Biochemist: The target is a YdhG-like domain-containing protein from Anaerorhabdus furcosa.

Target sequence: MHTVDHYLESLKGIRKNRLEEVVDYIRTKYPHVEESCSLSPKWNYPTFKTGDNYVALASVKNYISIHFGRYGATKIIGERNPKIQTKVGCVNIKDKDEWPIEDIQKAIDFTLR

Starting nanobody, numbered sequentially along its chain: QVQLQESGGGLVQAGGSLRLSCAASGRTSDIYQMGWFRQAPGKEREFVATISWSGGSTYYTDSVKGRFTISRDNAKNTVYLQMNSLKPDDTAVYYCAAFVMTENEDGDPDEEPYWGQGTQVTVSS

This is the structural model for those sequences.
């Protein structure tokens, strides 16, 4: 069984701290969203869904990747954080990057509200 | 890879309607959003509308809201853009886009956009 809590327990250090902060925010503000560790059959990462909109959180080799299933969410982060790699549907945040928690929270609100 | 084929563009008088279609083929199982963008001569490509892969969530740029409707036929892997109350300012090449989850060299999740070749929409006054 793959749960969000099990995924977080497998992490260490800055990756764990950063992802726990995001998960706590989502759980507190959006307690009714569907929570799983199945973005797709291929991707076993924490996923928070409301309808077709979702936020998924992945700690991968070189960065934390946050995926947003709503167009425009990554621009909220990228506009104020030009050093963070932003794509149409995801942001990739390295350990050395400053952690823009306020802008991450705004992008989550845009996606899940 | 994903291939996108647009159709339905053309010349129409102001106030008229057109329906654009975009058929996706190839490796479509990893598409998570599709959409329409447009580019008028001398301008940057701009967002028009997107729809989630399941067809529930739609988003529109302000200038087309209430006039354009994006929809999807899951059985045909096709998205549509119904364009009503067309204005000369809607004249552009319209591009279909598909946003695909993919893997980088390390096998980590990433994203890749795919674009159609575009279809011309011309709205005469």
């Amino acid at each position: 069984m793959h749960t969000v809590d099990h995924y977080l327990e497998s992490l260490k250090g800055i990756r764990k701290n950063r992802l726990e902060e995001v998960v706590d925010y989502i759980r507190t503000k959006y307690p009714h969203v569907e929570e799983s560790c199945s973005l797709s059959p291929k991707w076993n990462y924490p996923t928070f869904k409301t309808g077709d909109n979702y936020v998924a959180l992945a700690s991968v080799k070189n960065y934390i990747s946050i995926h947003f299933g709503r167009y425009g969410a990554t621009k909220i982060i990228g506009e104020r954080n030009p050093k963070i790699q932003t794509k149409v549907g995801c942001v990739n945040i390295k350990d050395k990057d400053e952690w823009p928690i306020e802008d991450i929270q705004k992008a989550i609100d845009f996606t899940l509200r | 890879q994903v291939q996108l084929q647009e159709s339905g563009g053309g010349l129409v008088q102001a106030g008229g309607s057109l329906r654009l279609s975009c058929a996706a083929s190839g490796r479509t199982s990893d598409i998570y959003q599709m959409g329409w963008f447009r580019q008028a001569p001398g301008k940057e490509r701009e967002f028009v509308a997107t729809i989630s892969w399941s067809g529930g969530s739609t988003y529109y740029t302000d200038s087309v809201k209430g006039r354009f409707t994006i929809s999807r036929d899951n059985a045909k892997n096709t998205v549509y853009l119904q364009m009503n109350s067309l204005k000369p300012d809607d004249t552009a090449v319209y591009y279909c886009a598909a946003f695909v989850m993919t893997e980088n060299e390390d096998g980590d999740p990433d994203e890749e956009p795919y674009w159609g070749q575009g279809t011309q929409v011309t709205v005469s006054s």

Structural biologist: All the structures and binding effects we discuss are computed predictions, not measurements.

Biochemist: What happens with S52D and Y59V in CDR2, together with F99I and D106V in CDR3?

Structural biologist: The variant underperforms the starting design in silico, so the start remains the incumbent. Binder Ser52 hydrogen-bonds to target Asp52, and binder Phe99 rests against target Val88. An aspartate facing another aspartate could be repelled, but the variant cannot be placed reliably, and no single replacement can be blamed.

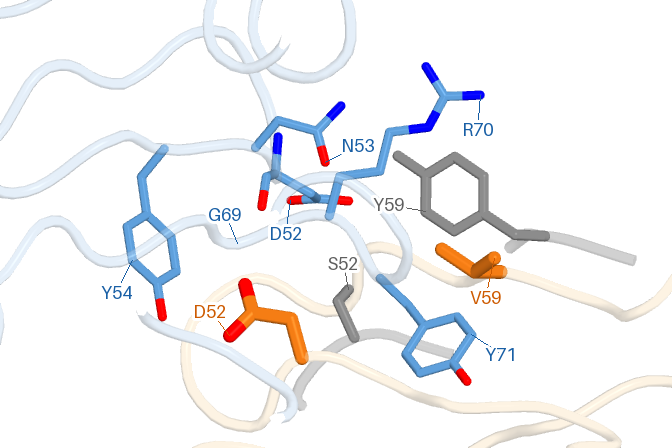
Binder replacements Y59V and S52D near target Asp52, Asn53 and Tyr71, with old side chains gray, new ones orange and target residues blue. The close-ups each come from a single predicted structure, whose polar contacts are dashed; the text counts only contacts that most of the models share.

Biochemist: What about D108F in CDR3?

Structural biologist: Predicted binding is reduced. Binder Asp108 lies against target Val60, which might seem a good partner for phenylalanine. The variant has no dependable binding orientation, however, so the contacts cannot explain the loss.

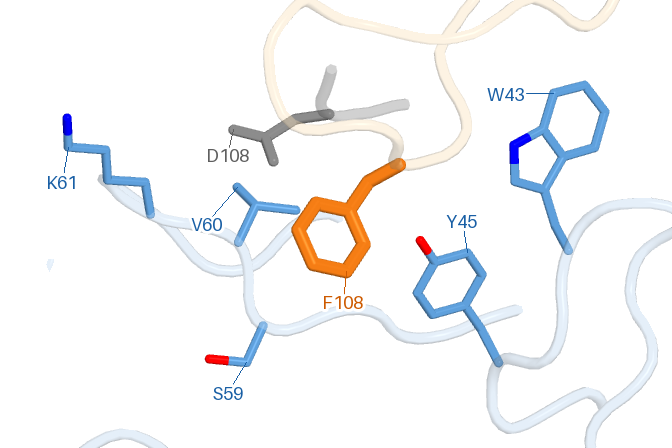
D108F near target Trp43, Tyr45 and Val60.

Biochemist: And E111S, further along that loop?

Structural biologist: It is more likely to bind, by the model, and becomes the incumbent. The glutamate hydrogen-bonds to the backbone of target Val88 and Gly89. Serine instead hydrogen-bonds to target His67, pairs backbone to backbone with Gly89 and nestles against Cys90. Binder Phe99 also gains contact with target Tyr71. A smaller side chain probably lets the loop settle closer.

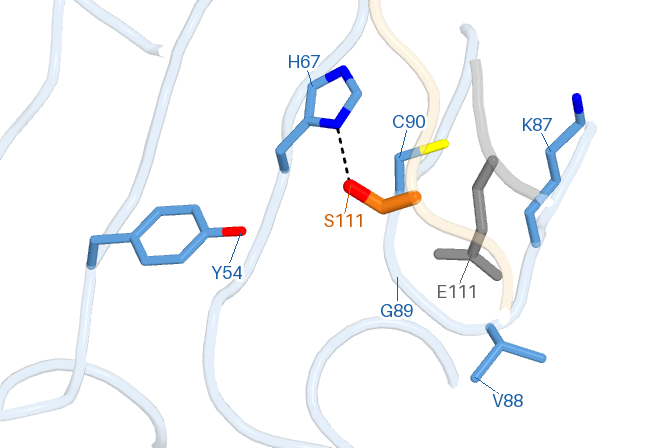
E111S beside target His67, Val88, Gly89 and Cys90.

Biochemist: How does Y32F in CDR1 fare with S111F?

Structural biologist: The pair is predicted to destabilize the complex. Binder Phe32 keeps the tyrosine's contacts with target Tyr54 and Gly69. Binder Phe111 lies against target Val88 and Gly89 but lacks the serine's hydrogen bonds, and binder Glu112 loses its hold on target Lys87 and Val88. That casts suspicion on position 111, though this pair cannot prove it.

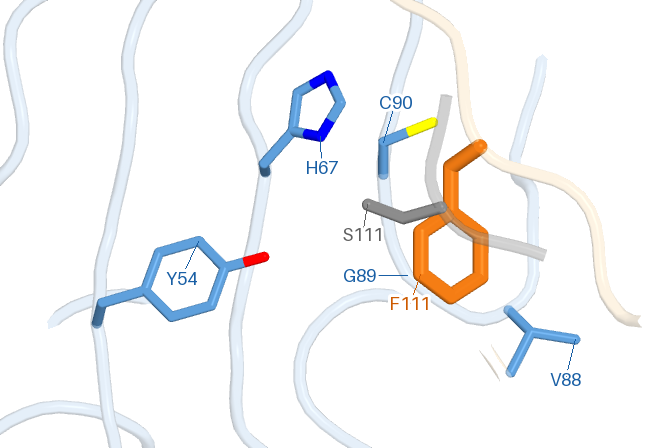
S111F near target His67, Val88 and Gly89.

Biochemist: What does D108G do to the serine-bearing incumbent?

Structural biologist: Predicted binding is greatly improved, and glycine is carried forward. It only grazes target Val60, where aspartate made firm contact, but its neighbors gain. Binder Pro109 meets target Ala58 and makes a backbone hydrogen bond to His67, while binder Asp106 bonds to target Asn62. Binder Ser111 gives up its His67 bond and backbone pairing. Removing a charge beside a hydrophobic patch may help, as may added flexibility.

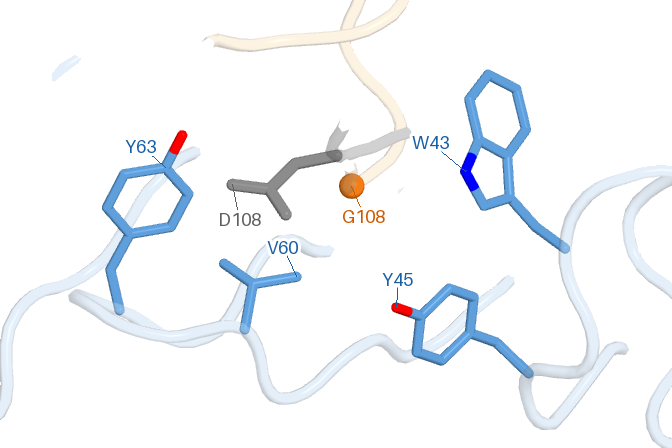
D108G near target Trp43, Tyr45 and Val60.

Biochemist: What follows from M101V in CDR3?

Structural biologist: It is much less likely to bind, by the model. Methionine spans target Leu39 and Trp43, whereas valine touches only Trp43. Farther away, binder Gln33 and Thr50 lose target Tyr71. Valine is probably too short to fill this hydrophobic site.

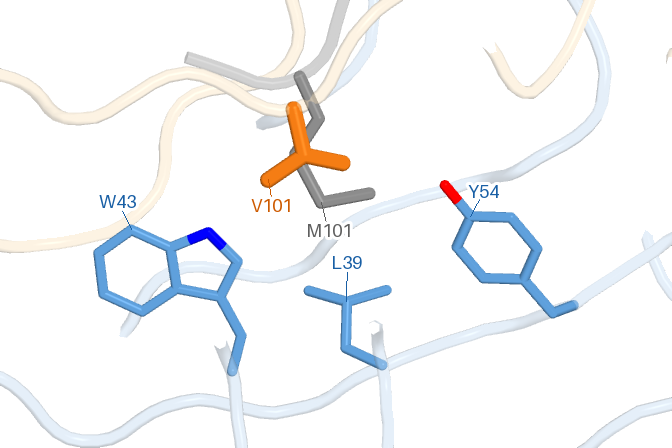
M101V beside target Leu39 and Trp43.

Biochemist: Take S57N in CDR2 with P113W in CDR3.

Structural biologist: That variant badly underperforms in silico. Binder Asn57 meets target Asp52 more fully than serine does, and binder Trp113 adds target Tyr71 to the proline's Val88 contact. Yet binder Gln33, Thr50 and Phe99 all lose Tyr71. The tryptophan may displace them, although its effect is not isolated.

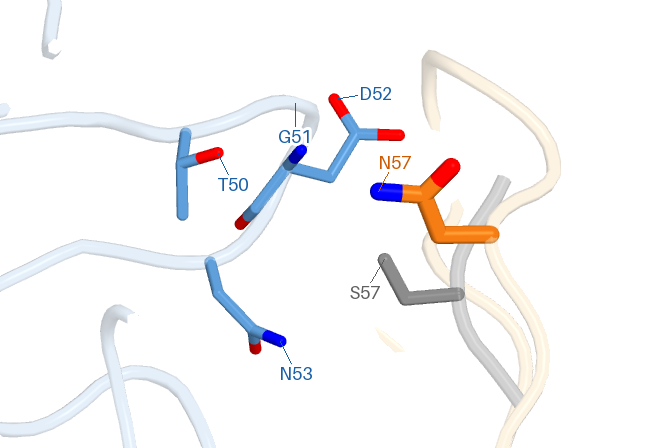
S57N near target Asp52 and Asn53.

Biochemist: And S54Y in CDR2?

Structural biologist: Predicted binding is essentially unchanged, and the incumbent stays. The tyrosine makes no lasting contact, and binder positions 52 and 54 lose their hydrogen bonds to target Asp52. Binder Gly55 and Ser57 bond to it instead, which may compensate.

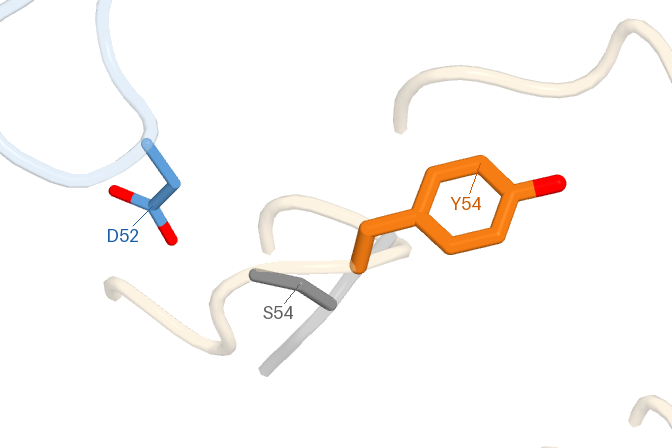
S54Y near target Asp52.

Biochemist: What about combining Y32T, S52R, G108D and S111F?

Structural biologist: Together they are predicted to destabilize the complex severely. Binder Arg52 bonds to the backbone of target Asp52 and Gly69, while binder Thr32 is out of steady contact. Binder Asp108 returns to target Val60, and binder Phe111 lacks the serine's bond to target Gly89. Undoing earlier gains at 108 and 111 could account for the result, leaving arginine's own effect unknown.

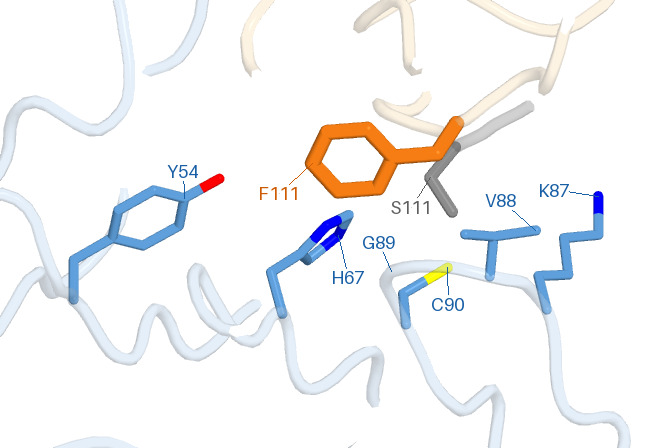
S111F near target Val88, Gly89 and Cys90.

Biochemist: How does E112F in CDR3 turn out?

Structural biologist: Predicted binding is sharply reduced. The glutamate merely brushes target Val88, and phenylalanine finds no steady partner. Elsewhere, binder Asn104 trades target Tyr63 for Lys87 and Asn92, and binder Pro109 loses its bond to target His67. I infer that this peripheral position helps shape the loop.

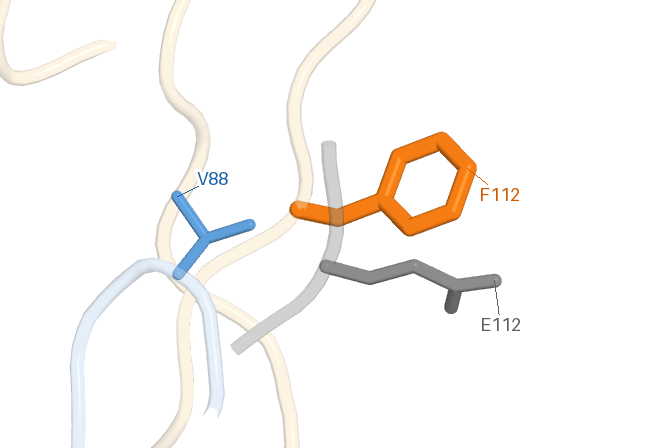
E112F near target Val88.

Biochemist: And N104D, in the same loop?

Structural biologist: It is far less likely to bind, by the model. Both side chains hydrogen-bond to target Tyr63, so the contacts do not explain the drop. Another negative charge in an already acidic loop is one possible cause.

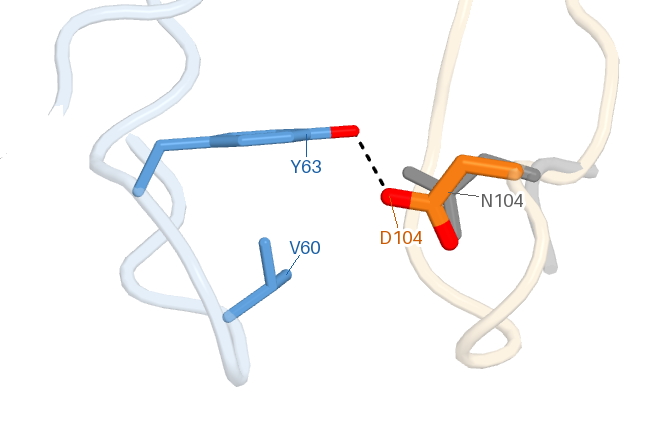
N104D near target Val60 and Tyr63.

Biochemist: What does S111F do alone?

Structural biologist: It underperforms the incumbent by a wide margin in silico. Serine sits against target Gly89 and bonds to its backbone, whereas the phenylalanine variant finds no reliable placement. This replacement is damaging by itself in the prediction, plausibly because the site suits a small, polar side chain.

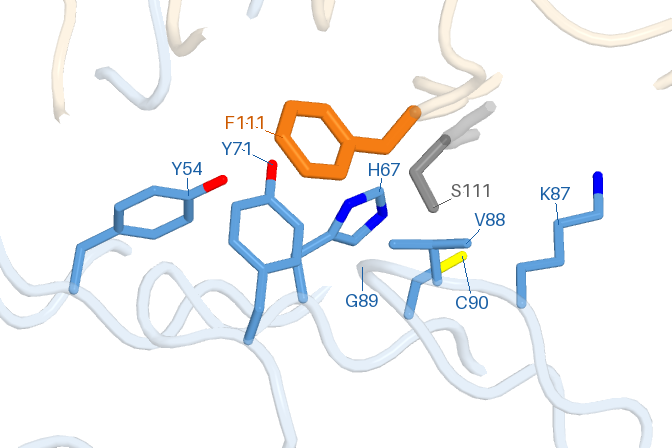
S111F near target His67, Gly89 and Cys90.

Biochemist: Consider Q33E in CDR1 with P113A.

Structural biologist: The pair is predicted to stabilize the complex, and both are kept. Glutamine bonds to the backbone of target Gly69 and Tyr71. Glutamate retains the Tyr71 bond and lies against target Arg70 and Tyr71, where the nearby positive charge may suit it. Binder Ala113 preserves the proline's contact with target Val88. Either replacement could supply the gain.

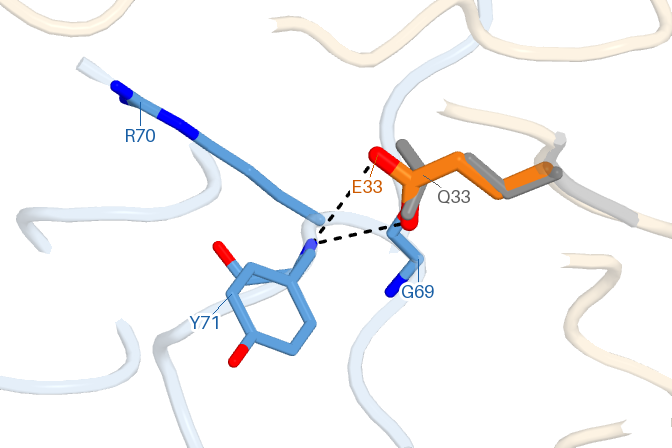
Q33E beside target Gly69, Arg70 and Tyr71.

Biochemist: What comes of Y32E, S52R, M101L and G108Y together?

Structural biologist: This variant outperforms the incumbent in silico and takes its place. Binder Glu32 adds a hydrogen bond to target Tyr54. Binder Arg52 reaches the backbone of target Asp52 and Gly69, its charge suiting that aspartate. Binder Leu101, unlike valine, covers both target Leu39 and Trp43.

Binder Tyr108 rests against target Val60 and Lys61, so a ring can fit there despite the earlier phenylalanine result. Meanwhile, binder Glu33 loses target Arg70, and binder Asp106 loses target Lys61 and Asn62. The credit belongs to the whole combination.

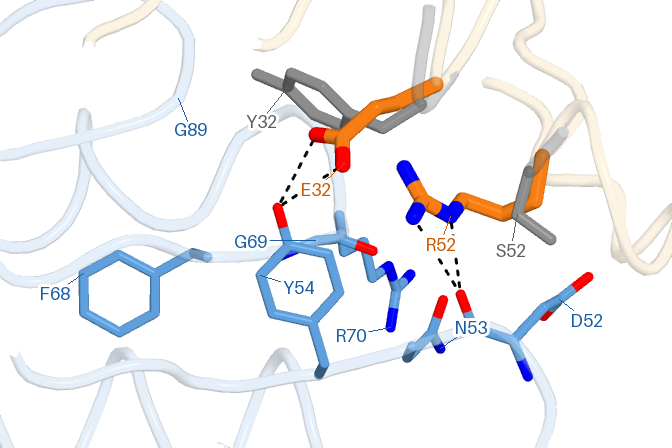
S52R and Y32E near target Asp52, Tyr54 and Gly69.

Biochemist: How about E33Y with F99W?

Structural biologist: Predicted binding is strongly reduced. Binder Tyr33 still touches target Tyr71 but lacks the glutamate's bond to its backbone. Binder Trp99 keeps target Tyr71 and Val88, while binder Thr50 loses Tyr71. The larger rings may crowd this area, though their effects cannot be separated.

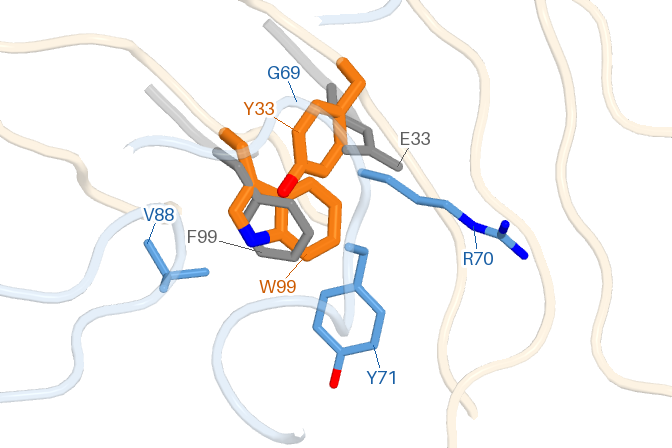
E33Y and F99W around target Arg70, Tyr71 and Val88.

Biochemist: And F99L by itself?

Structural biologist: The model makes it much less likely to bind. Phenylalanine bridges target Tyr71 and Val88, but leucine reaches only Tyr71. Binder Ala113 also loses Val88, and binder Ser111 loses target Cys90. The phenyl ring seems to have the size and shape this gap needs.

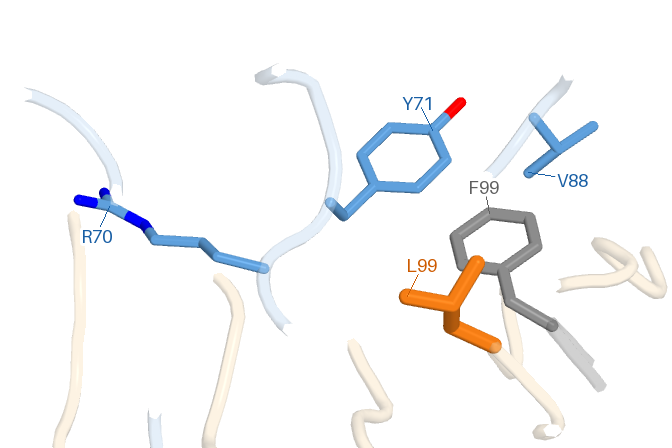
F99L near target Tyr71 and Val88.

Biochemist: What happens with E33L, R52L, D110I and A113M?

Structural biologist: They are predicted to destabilize the complex greatly. The new hydrophobic side chains cannot reproduce the hydrogen bonds of binder Glu33 and Arg52, or the salt bridge from binder Asp110 to target Lys87. Losing those is a plausible cause, but without a trustworthy structure we cannot tell, or judge the methionine.

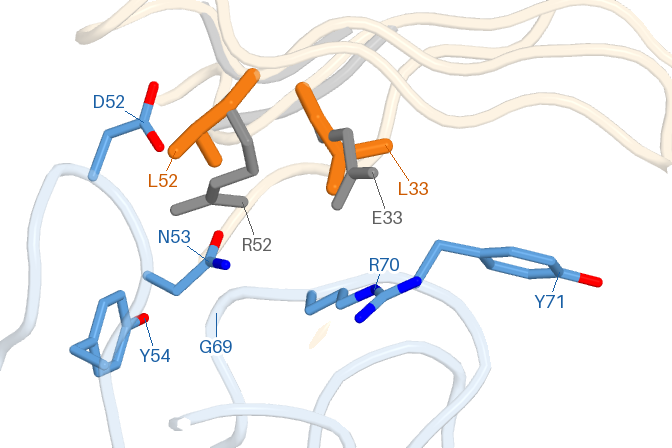
R52L and E33L near target Asp52, Gly69 and Tyr71, with the variant laid onto the earlier design's pose.

Biochemist: And E33I paired with A113Y?

Structural biologist: The pair falls far short of the incumbent in silico. Binder Ile33 touches target Asp52 in place of Tyr71, forfeiting the hydrogen bond. Binder Tyr113 reaches Tyr71 as well as Val88, while binder Thr50 loses Tyr71, as happens with tryptophan at 113. Bulk there may disturb the fit, but the isoleucine could matter too.

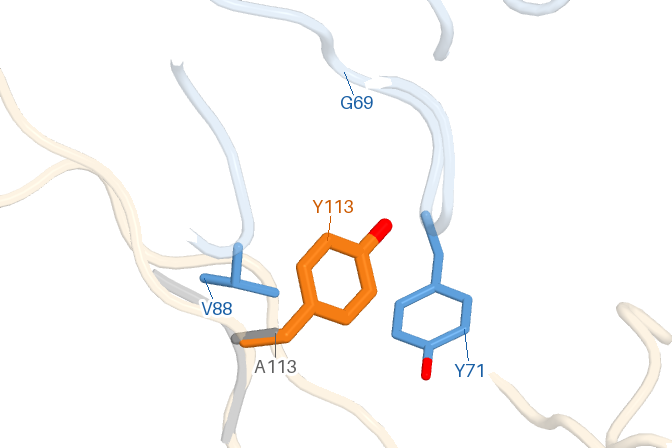
A113Y near target Tyr71 and Val88, with the old binder laid onto the new pose.

Biochemist: What about E33G, T50A, Y59W and D110E?

Structural biologist: Predicted binding is heavily reduced. Binder Glu110 keeps the salt bridge to target Lys87, and binder Trp59 trades a bond to target Asn53 for contact with Tyr71. But binder Gly33 and Ala50 only skim Tyr71, and framework Phe37 loses it. Stripping away that ring's surroundings may outweigh the gains, though no replacement is isolated.

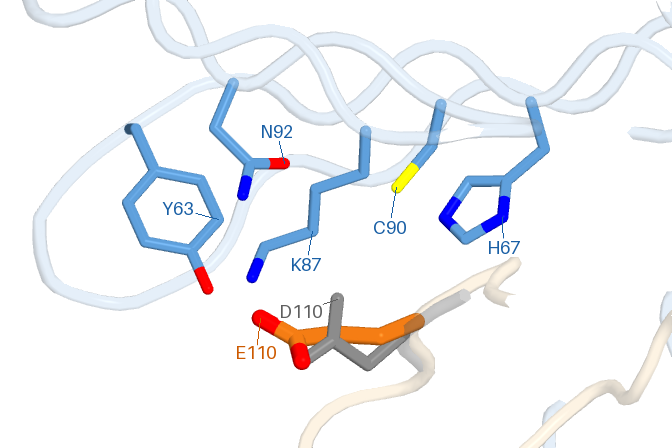
D110E near target His67, Lys87 and Asn92.

Biochemist: Which design comes out best overall?

Structural biologist: The one carrying Y32E, Q33E, S52R, M101L, D108Y, E111S and P113A relative to the start. It is far more likely to bind, by the model, and its interface is predicted with confidence.

Final sequence: QVQLQESGGGLVQAGGSLRLSCAASGRTSDIEEMGWFRQAPGKEREFVATIRWSGGSTYYTDSVKGRFTISRDNAKNTVYLQMNSLKPDDTAVYYCAAFVLTENEDGYPDSEAYWGQGTQVTVSS

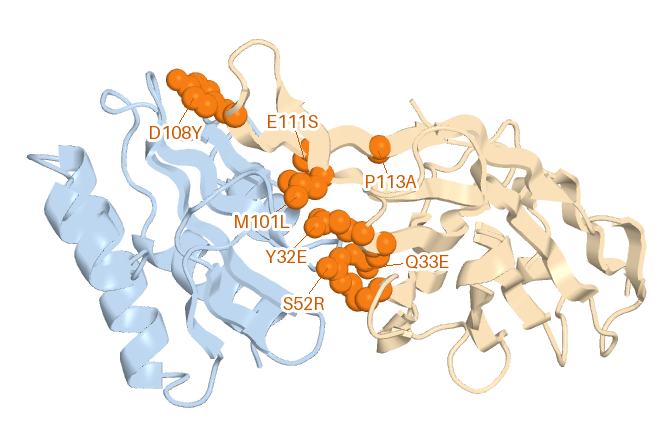
The whole final complex, with the target pale blue, the binder pale orange and side chains that differ from the start as orange spheres.

Biochemist: So what does this target want from a binder?

Structural biologist: The predictions favor enclosing target Tyr71 with binder Glu33, Phe37, Phe47, Thr50 and Phe99, the last also bridging to target Val88. Target Leu39 and Trp43 call for a hydrophobic side chain with enough reach at binder position 101, methionine or leucine, with binder Pro109 alongside. Near target Gly89, the preference is for a small polar serine at binder position 111.

Polar contacts complete the modelled interface. Binder Arg52 and the CDR2 backbone engage target Asp52, binder Glu32 and Asn104 bond to target Tyr54 and Tyr63, and binder Glu103 and Asp110 pair with target Lys42 and Lys87. At binder position 108, glycine is favored over aspartate, and tyrosine works in combination.

On the binder, the predictions argue against leucine at 99, valine at 101, aspartate at 104 and phenylalanine at 108, 111 or 112. Less certainly, because the evidence comes from combinations, they discourage bulky residues at 113 and giving up the hydrogen-bonding side chain at 33.